A phenylalanine flanked by aliphatic and charged side chains marked the helical site studied here on a DUF2383 domain-containing protein from Pseudomonadota. The binder was an 82-residue minibinder. All structures were modelled, and all effects on binding were predicted from those models rather than measured.

Target: MHTDNDRAVKVLNSLIETTMDSAHGYRSAAEGADNPEFKAMFSDRAGKREALCRRLQQEVRTFGGEPEDDQSLLGRIHNKFAEIRGEVMGRDDKGVIDEVERGEDVIKAKFEKAAQDADLPEPARQLVTAAYAEVKADHDTISQLKHRMH

Starting binder: SPEEAEKQRYIKEAEEAIAELKRLYRIMPDKHIRQALAAAQELLELIKNSPAEPDTGKDIRGTLDEGINLVAILREMVRKAQ

Here is the predicted structure of the unmutated complex.
């Protein structure tokens, strides 16, 4: 029981960090994109990631945990590299979509692993499984967009 | 262990990236190279302080790849300025 709550909190907080990193990535992508349709899509996705983060945080509280409320140190370093690259190369829509797709690979993999965690208790499992379906759909859309731009 | 071997590979890659950024900075003291060097040094410290675990390794791989890609871009920037 105590161990089940601790596991749920640990898994959910790891996903919160990744989801915050994704939200920041989408906000940056919205700023960097030239095409207004891409700007709108990336802004909308940033909002979806922020909403998902809030749902995950509420679930952590349900398990008696303290929810993560900040971006990870690793994610901050990752974003710094991407920012510098954009400043040096200039950002175009193709490059911005490549950046987004790389970030989507990360969050998809994290949610996929969490959704397959046999030790994750309900109701956390149901939330994570539903969120994985949404994250996977978002990833697949970006992947298709990237391929069309080749 | 495989995880410790992976961690040591990441340390080596980060150190190589740092060495290359220092070399590029000596050629061209550009703010982007300096910022990249600082971020790469932070990454090296994070890797050294992280436990050797499968999840940690995959997370680090992605950020390290982004850094290596940036080093290649900065190398080209320096080459073009020469």
């Amino acid at each position: 029981m105590h161990t089940d709550n601790d596991r749920a909190v640990k898994v959910l907080n790891s996903l919160i960090e990744t989801t915050m990193d994704s939200a920041h990535g989408y906000r940056s992508a919205a700023e960097g994109a030239d095409n207004p349709e891409f700007k709108a899509m990336f802004s909308d996705r940033a909002g979806k990631r922020e909403a998902l983060c809030r749902r995950l945080q509420q679930e952590v509280r349900t398990f008696g945990g303290e929810p993560e409320d900040d971006q990870s140190l690793l994610g901050r370093i990752h974003n710094k590299f991407a920012e510098i690259r954009g400043e040096v190369m200039g950002r175009d829509d193709k490059g911005v979509i490549d950046e987004v797709e790389r970030g989507e690979d990360v969050i998809k993999a994290k949610f996929e692993k969490a959704a397959q965690d046999a030790d994750l208790p309900e109701p956390a499992r149901q939330l994570v499984t539903a969120a994985y379906a949404e994250v996977k759909a978002d990833h697949d859309t970006i992947s298709q967009l990237k391929h069309r731009m080749h | 262990s495989p995880e410790e071997a992976e961690k040591q590979r990441y340390i080596k890659e980060a150190e190589e990236a740092i060495a290359e950024l220092k070399r590029l900075y000596r050629i061209m003291p550009d703010k982007h190279i300096r910022q990249a060097l600082a971020a790469a040094q932070e990454l090296l410290e994070l890797i050294k302080n992280s436990p050797a675990e499968p999840d940690t390794g995959k997370d680090i791989r992605g950020t390290l790849d982004e850094g290596i890609n940036l080093v290649a871009i900065l190398r080209e920037m320096v080459r073009k300025a020469q």

The binder's second and third helices lay against the target around its Phe81. Each candidate was built on the current lead, initially the starting design, and compared with it. Mutations always refer to the binder.

Y10L changed a first-helix tyrosine that had no steady target contact. Had it been adopted, binding would probably have been unaffected. The leucine also lacked steady contact, consistent with a position outside the interface.

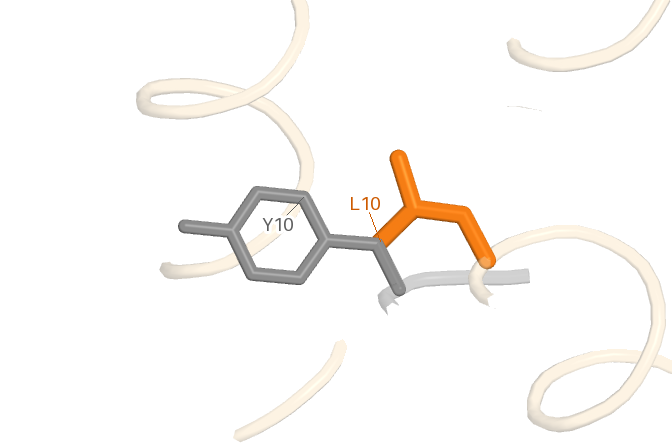
Y10L, with no target residue close enough to draw; close-ups show old side chains in gray, new ones in orange and target residues in blue. These views use one predicted model apiece and draw its polar contacts as dashes; only those that persist from model to model count as bonds in the text.

L70V shortened a third-helix leucine resting on target Phe81, Ile84 and Arg85. The variant's predicted affinity stayed level with the current lead. Valine lost Arg85 but kept both hydrophobic partners, which may have sufficed.

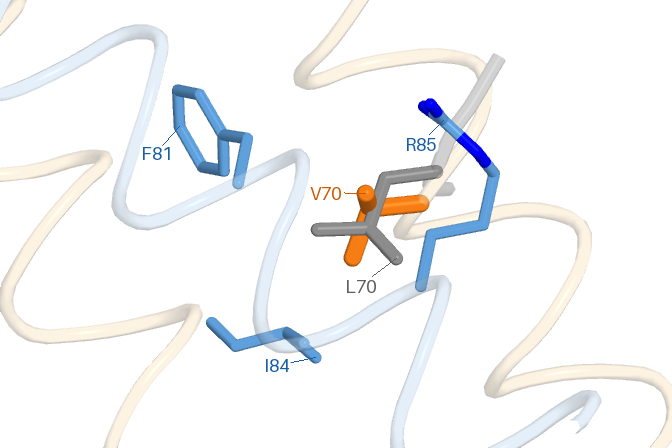
L70V with target Phe81, Ile84 and Arg85.

L46I+G67L altered a second-helix leucine touching target Leu73 and Leu74, and a third-helix glycine that grazed target Phe81. Scoring placed the pair level with the current lead. Isoleucine added target Ile77 and the new leucine met Phe81, but binder Thr63 lost target His78, perhaps offsetting these gains.

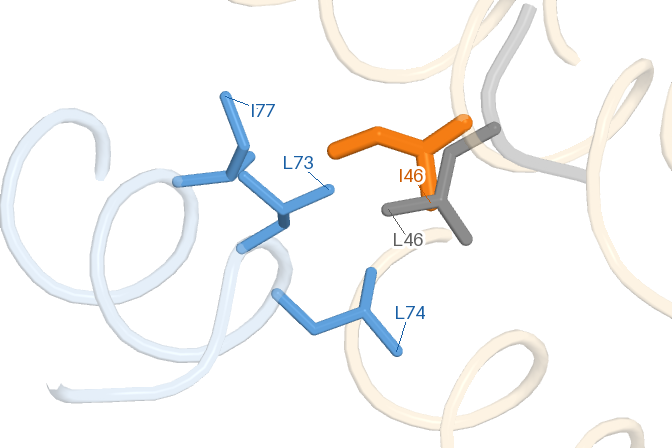
L46I with target Leu73, Leu74 and Ile77.

L70W enlarged the leucine lying against target Phe81, Ile84 and Arg85. The change was predicted to hurt binding. Tryptophan kept those partners and hydrogen-bonded to the Phe81 backbone, while binder Thr63 lost its hydrogen bond to target His78. Since valine had been tolerated, the bulky ring may have fitted poorly.

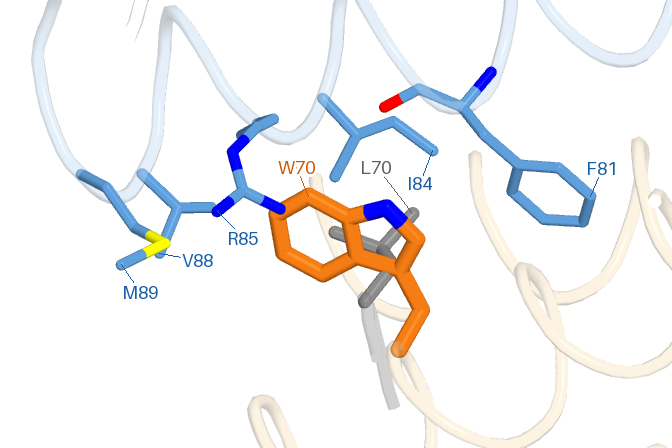
L70W with target Phe81, Ile84, Arg85, Val88 and Met89.

Q35E placed a charge on a second-helix position touching target Ile84. This form was predicted to perform on a par with the current lead. Glutamate formed a salt bridge with target Lys80 but also approached target Glu87, so attraction and repulsion may have cancelled.

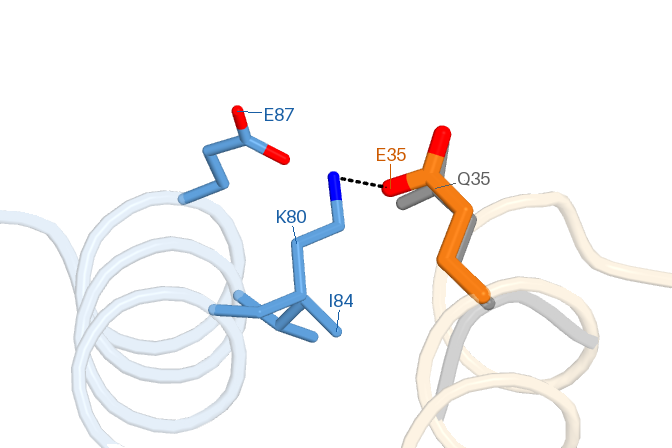
Q35E with target Lys80, Ile84 and Glu87.

L43M+M77Y replaced a second-helix leucine contacting target Ile77 and Phe81, and a third-helix methionine at the fringe of target Val88. With these mutations, binding would probably have been unchanged. The new methionine traded Phe81 for target Leu74 and the tyrosine settled on Val88, apparently redistributing the packing without net benefit.

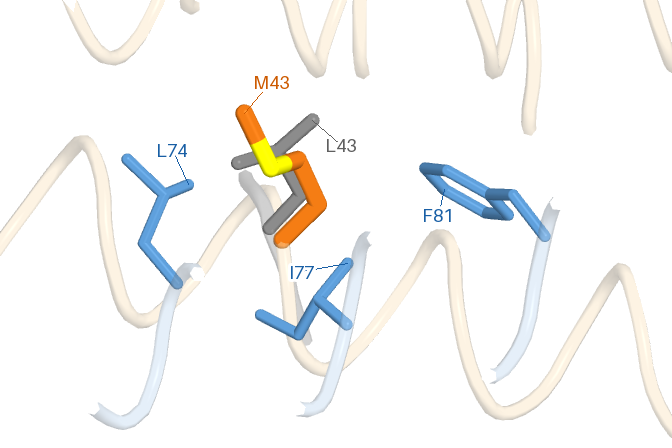
L43M with target Leu74, Ile77 and Phe81.

E66Y replaced a third-helix glutamate that touched target His78 and Phe81 and formed salt bridges with target Arg85 and Arg102. The variant's predicted affinity rose above the current lead, and it was carried forward. Tyrosine lay against target His78, Phe81, Ala82 and Arg85, while binder Glu42 gained a salt bridge to target Lys80. A broad ring probably covered this patch well enough to outweigh the lost charge pairs.

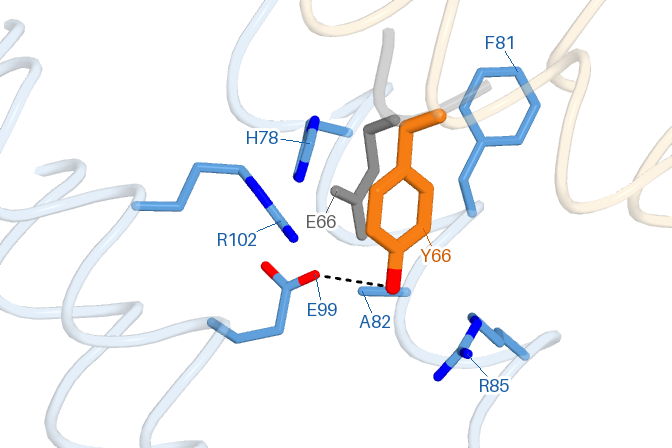
E66Y with target His78, Phe81, Ala82, Arg85, Glu99 and Arg102.

E42Q neutralized the second-helix glutamate that touched target Ile77 and paired with target Lys80. Scoring ranked it alongside the current lead. Glutamine kept only the Ile77 contact, suggesting that the salt bridge contributed little.

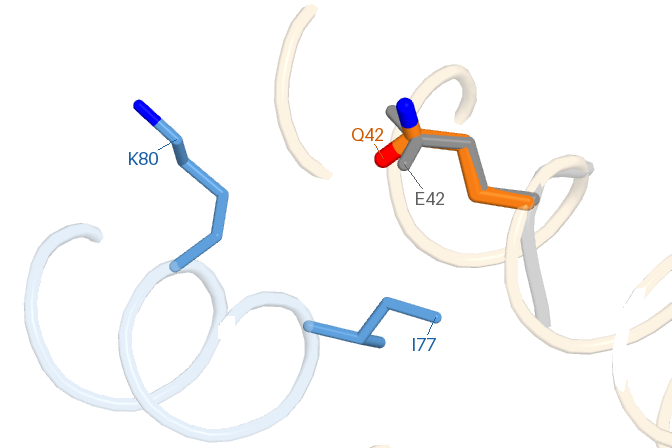
E42Q with target Ile77 and Lys80.

D59E+G67A lengthened a third-helix aspartate paired with target Lys110 and added a methyl group at the glycine near target Phe81. The change was predicted to be neutral for binding. Glutamate preserved the salt bridge and alanine reached Phe81, additions perhaps too modest to matter.

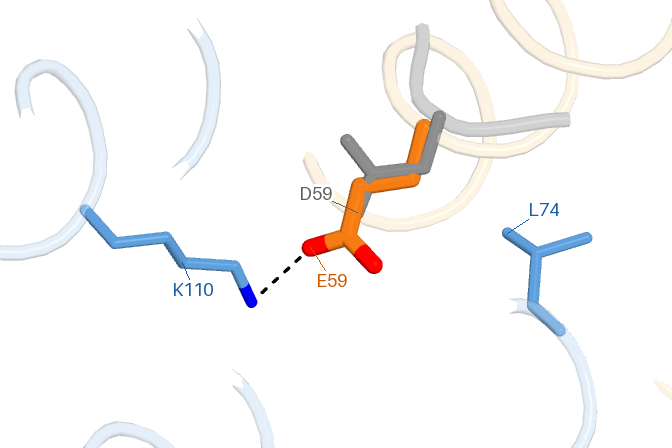
D59E with target Leu74 and Lys110.

N69D altered a third-helix asparagine that now only brushed target Arg85. In the models, this form performed about as well as the current lead. Aspartate gained a salt bridge to Arg85, but such pairs must compete with water, which may explain the lack of benefit.

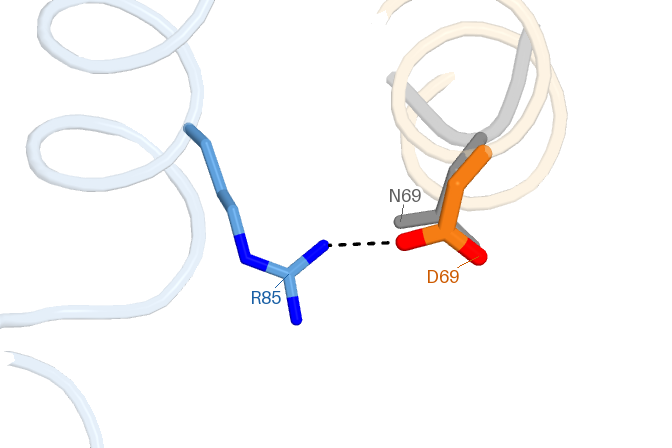
N69D with target Arg85.

Q35Y+I60L changed the glutamine on target Ile84 and a third-helix isoleucine in faint contact with target Leu74. Had both been made, binding would probably have stayed much the same. Tyrosine kept Ile84 and leucine engaged Leu74 more fully, but neither found a new partner.

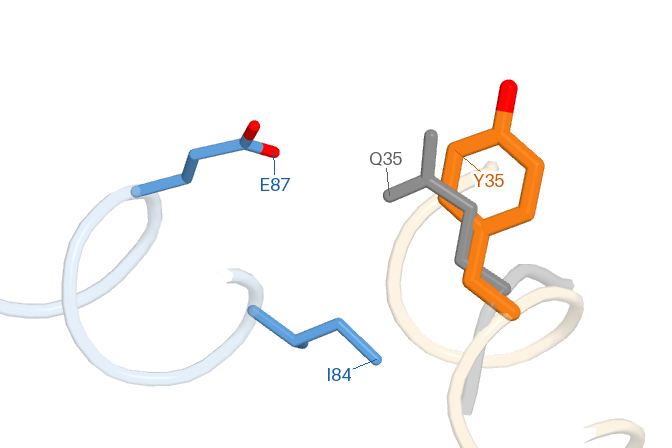
Q35Y with target Ile84 and Glu87.

D55E+I60V modified a third-helix aspartate paired with target Lys113 and the isoleucine near target Leu74. The variant's computed affinity remained level with the current lead. Glutamate bridged both target Lys110 and Lys113, while valine stayed marginal. Extra charge pairing again appeared to add little.

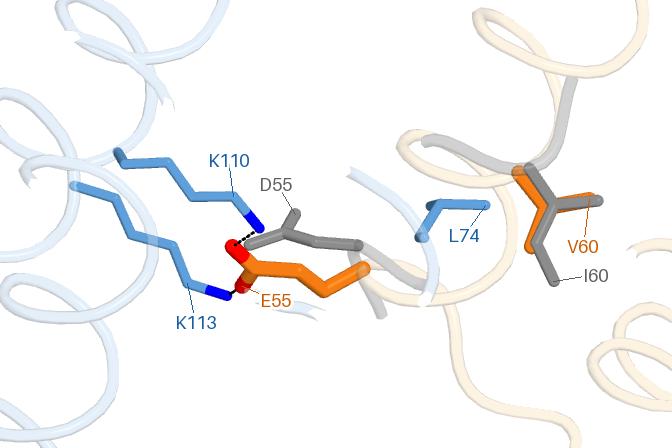
D55E+I60V with target Leu74, Lys110 and Lys113.

D59E+T63Q changed the aspartate paired with target Lys110 and a third-helix threonine that touched target Leu74, His78 and Phe81 and hydrogen-bonded to His78. Scoring placed the pair above the current lead, and both were kept. Glutamate retained the salt bridge, and glutamine retained Leu74 and the His78 hydrogen bond. The earlier neutral candidate containing D59E hinted at a role for glutamine, but neither mutation was isolated, and the contacts did not explain the gain.

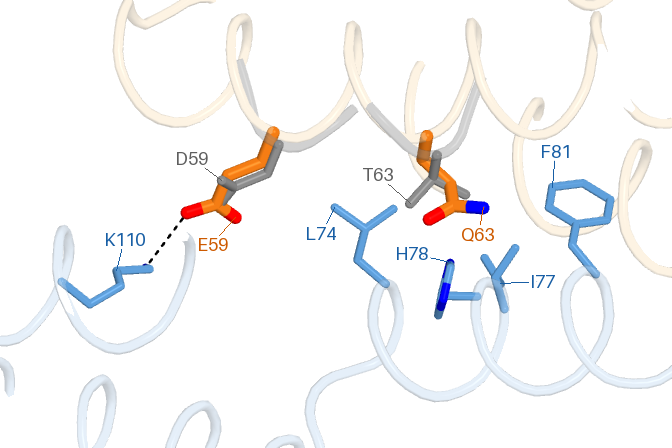
D59E+T63Q with target Leu74, Ile77, His78, Phe81 and Lys110.

Q35R+A36R replaced the glutamine on target Ile84 and its neighboring alanine, which skimmed target Phe81 and Ile84. The change was predicted to hurt binding severely. The complex could not be modelled with confidence, so new contacts were unknown. Crowding, or repulsion from target Lys80 and Arg85, was a possible cause.

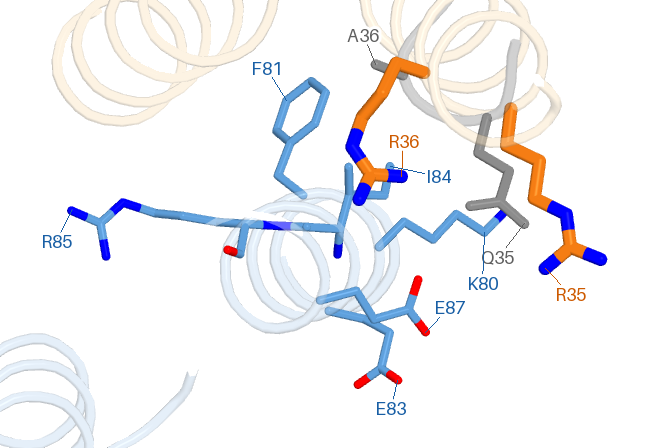
Q35R+A36R laid onto the earlier design's pose, with target Lys80, Phe81, Ile84, Arg85 and Glu87.

Y66Q+I73M replaced the tyrosine, which by now also reached target Arg102 and hydrogen-bonded to target Glu99, and a third-helix isoleucine on target Arg85 and Met89. This form was predicted to perform far worse than the current lead. Methionine kept the isoleucine's partners, whereas glutamine made only a hydrogen bond to Arg85. Lost ring packing was a plausible cause, although I73M could have contributed.

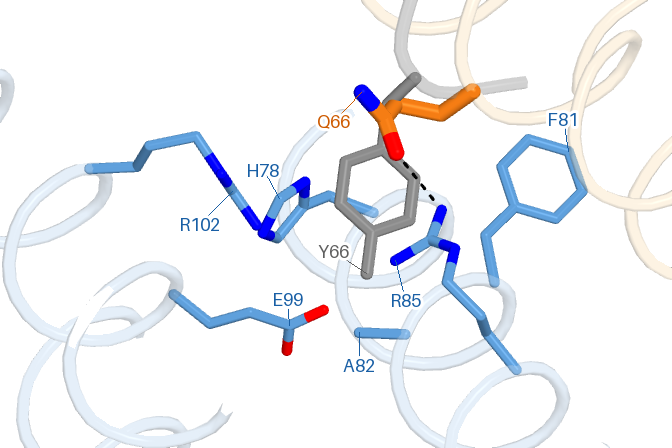
Y66Q with target His78, Phe81, Ala82, Arg85, Glu99 and Arg102.

E59W+G67F put aromatic rings in place of the glutamate paired with target Lys110 and the glycine near target Phe81. With these mutations, binding would probably have improved, and the candidate became the current lead. Tryptophan gave up the salt bridge to lie across target Val106, Ala109 and Lys110, while phenylalanine met Phe81. Greater nonpolar burial was the likely reason, though the credit could not be divided.

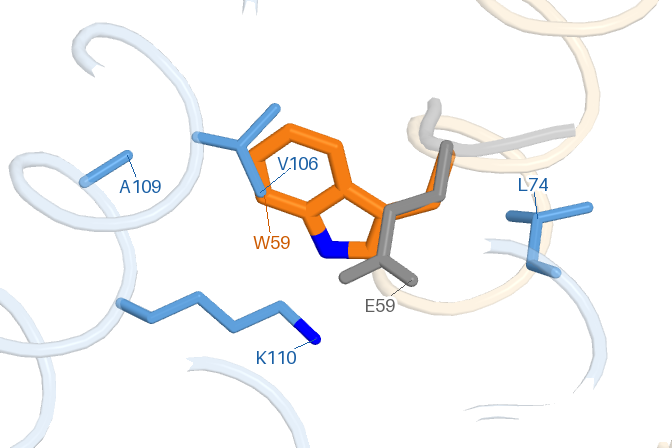
E59W with target Leu74, Val106, Ala109 and Lys110.

Q63T+Y66F reverted the glutamine contacting target Leu74, His78 and Phe81, and removed the hydroxyl from the tyrosine bonded to target Glu99. The variant's predicted affinity sank far below the current lead. Threonine kept the glutamine's partners, while phenylalanine lost target Glu99 and Arg102. The missing hydroxyl, the shorter side chain at position 63, or both may have been responsible.

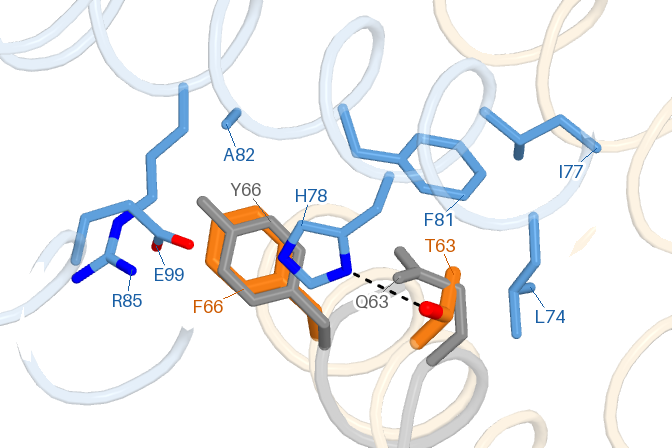
Q63T+Y66F with target Leu74, His78, Phe81, Ala82, Arg85 and Glu99.

A39E+I73M changed a second-helix alanine against target Lys80 and Phe81, and the isoleucine on target Arg85 and Met89. Scoring put the pair far below the current lead. Both new residues kept those partners, but binder Glu42 lost its salt bridge, and binder Leu46 and Trp59 lost target Ile77 and Ala109, respectively. A carboxylate beside Phe81 may have disturbed the fit, but I73M, present in both this and an earlier large decline, was also suspect.

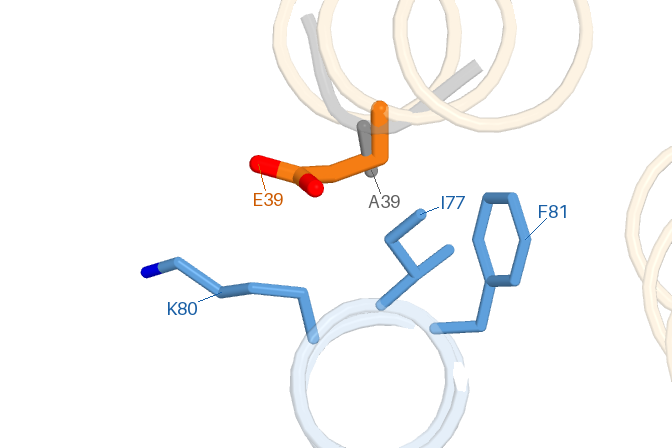
A39E with target Ile77, Lys80 and Phe81.

The best design was the E59W+G67F candidate, which differed from the start by D59W+T63Q+E66Y+G67F. It was predicted to bind far better than the starting design, with a confidently modelled interface.

Final binder: SPEEAEKQRYIKEAEEAIAELKRLYRIMPDKHIRQALAAAQELLELIKNSPAEPDTGKWIRGQLDYFINLVAILREMVRKAQ

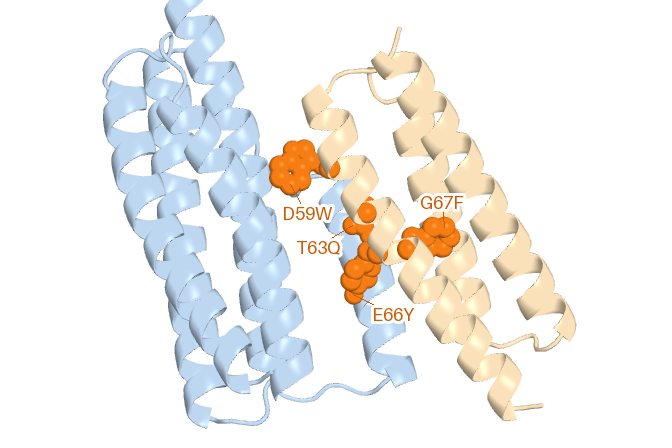
The final complex, with the target in pale blue, the binder in pale orange and side chains differing from the start as orange spheres.

Overall, the predictions favored broad packing from the binder's third helix. The clearest preference was for tyrosine at position 66, covering target His78, Phe81, Ala82 and Arg85, with a hydroxyl able to reach target Glu99. Favored as parts of pairs were binder Trp59 over target Val106, Ala109 and Lys110, binder Phe67 against target Phe81, and binder Gln63 hydrogen-bonded to target His78. Binder position 70 suited a moderate aliphatic residue rather than tryptophan, and binder Leu43 and Leu46 supplied nonpolar cover for target Phe81 and for Leu73, Leu74 and Ile77, respectively.

Additional salt bridges brought no predicted gain. The predictions argued against arginines at binder positions 35 and 36 together, and against the combinations that removed Tyr66. They also favored keeping the binder's small Ala39 and branched Ile73, although neither was tested alone.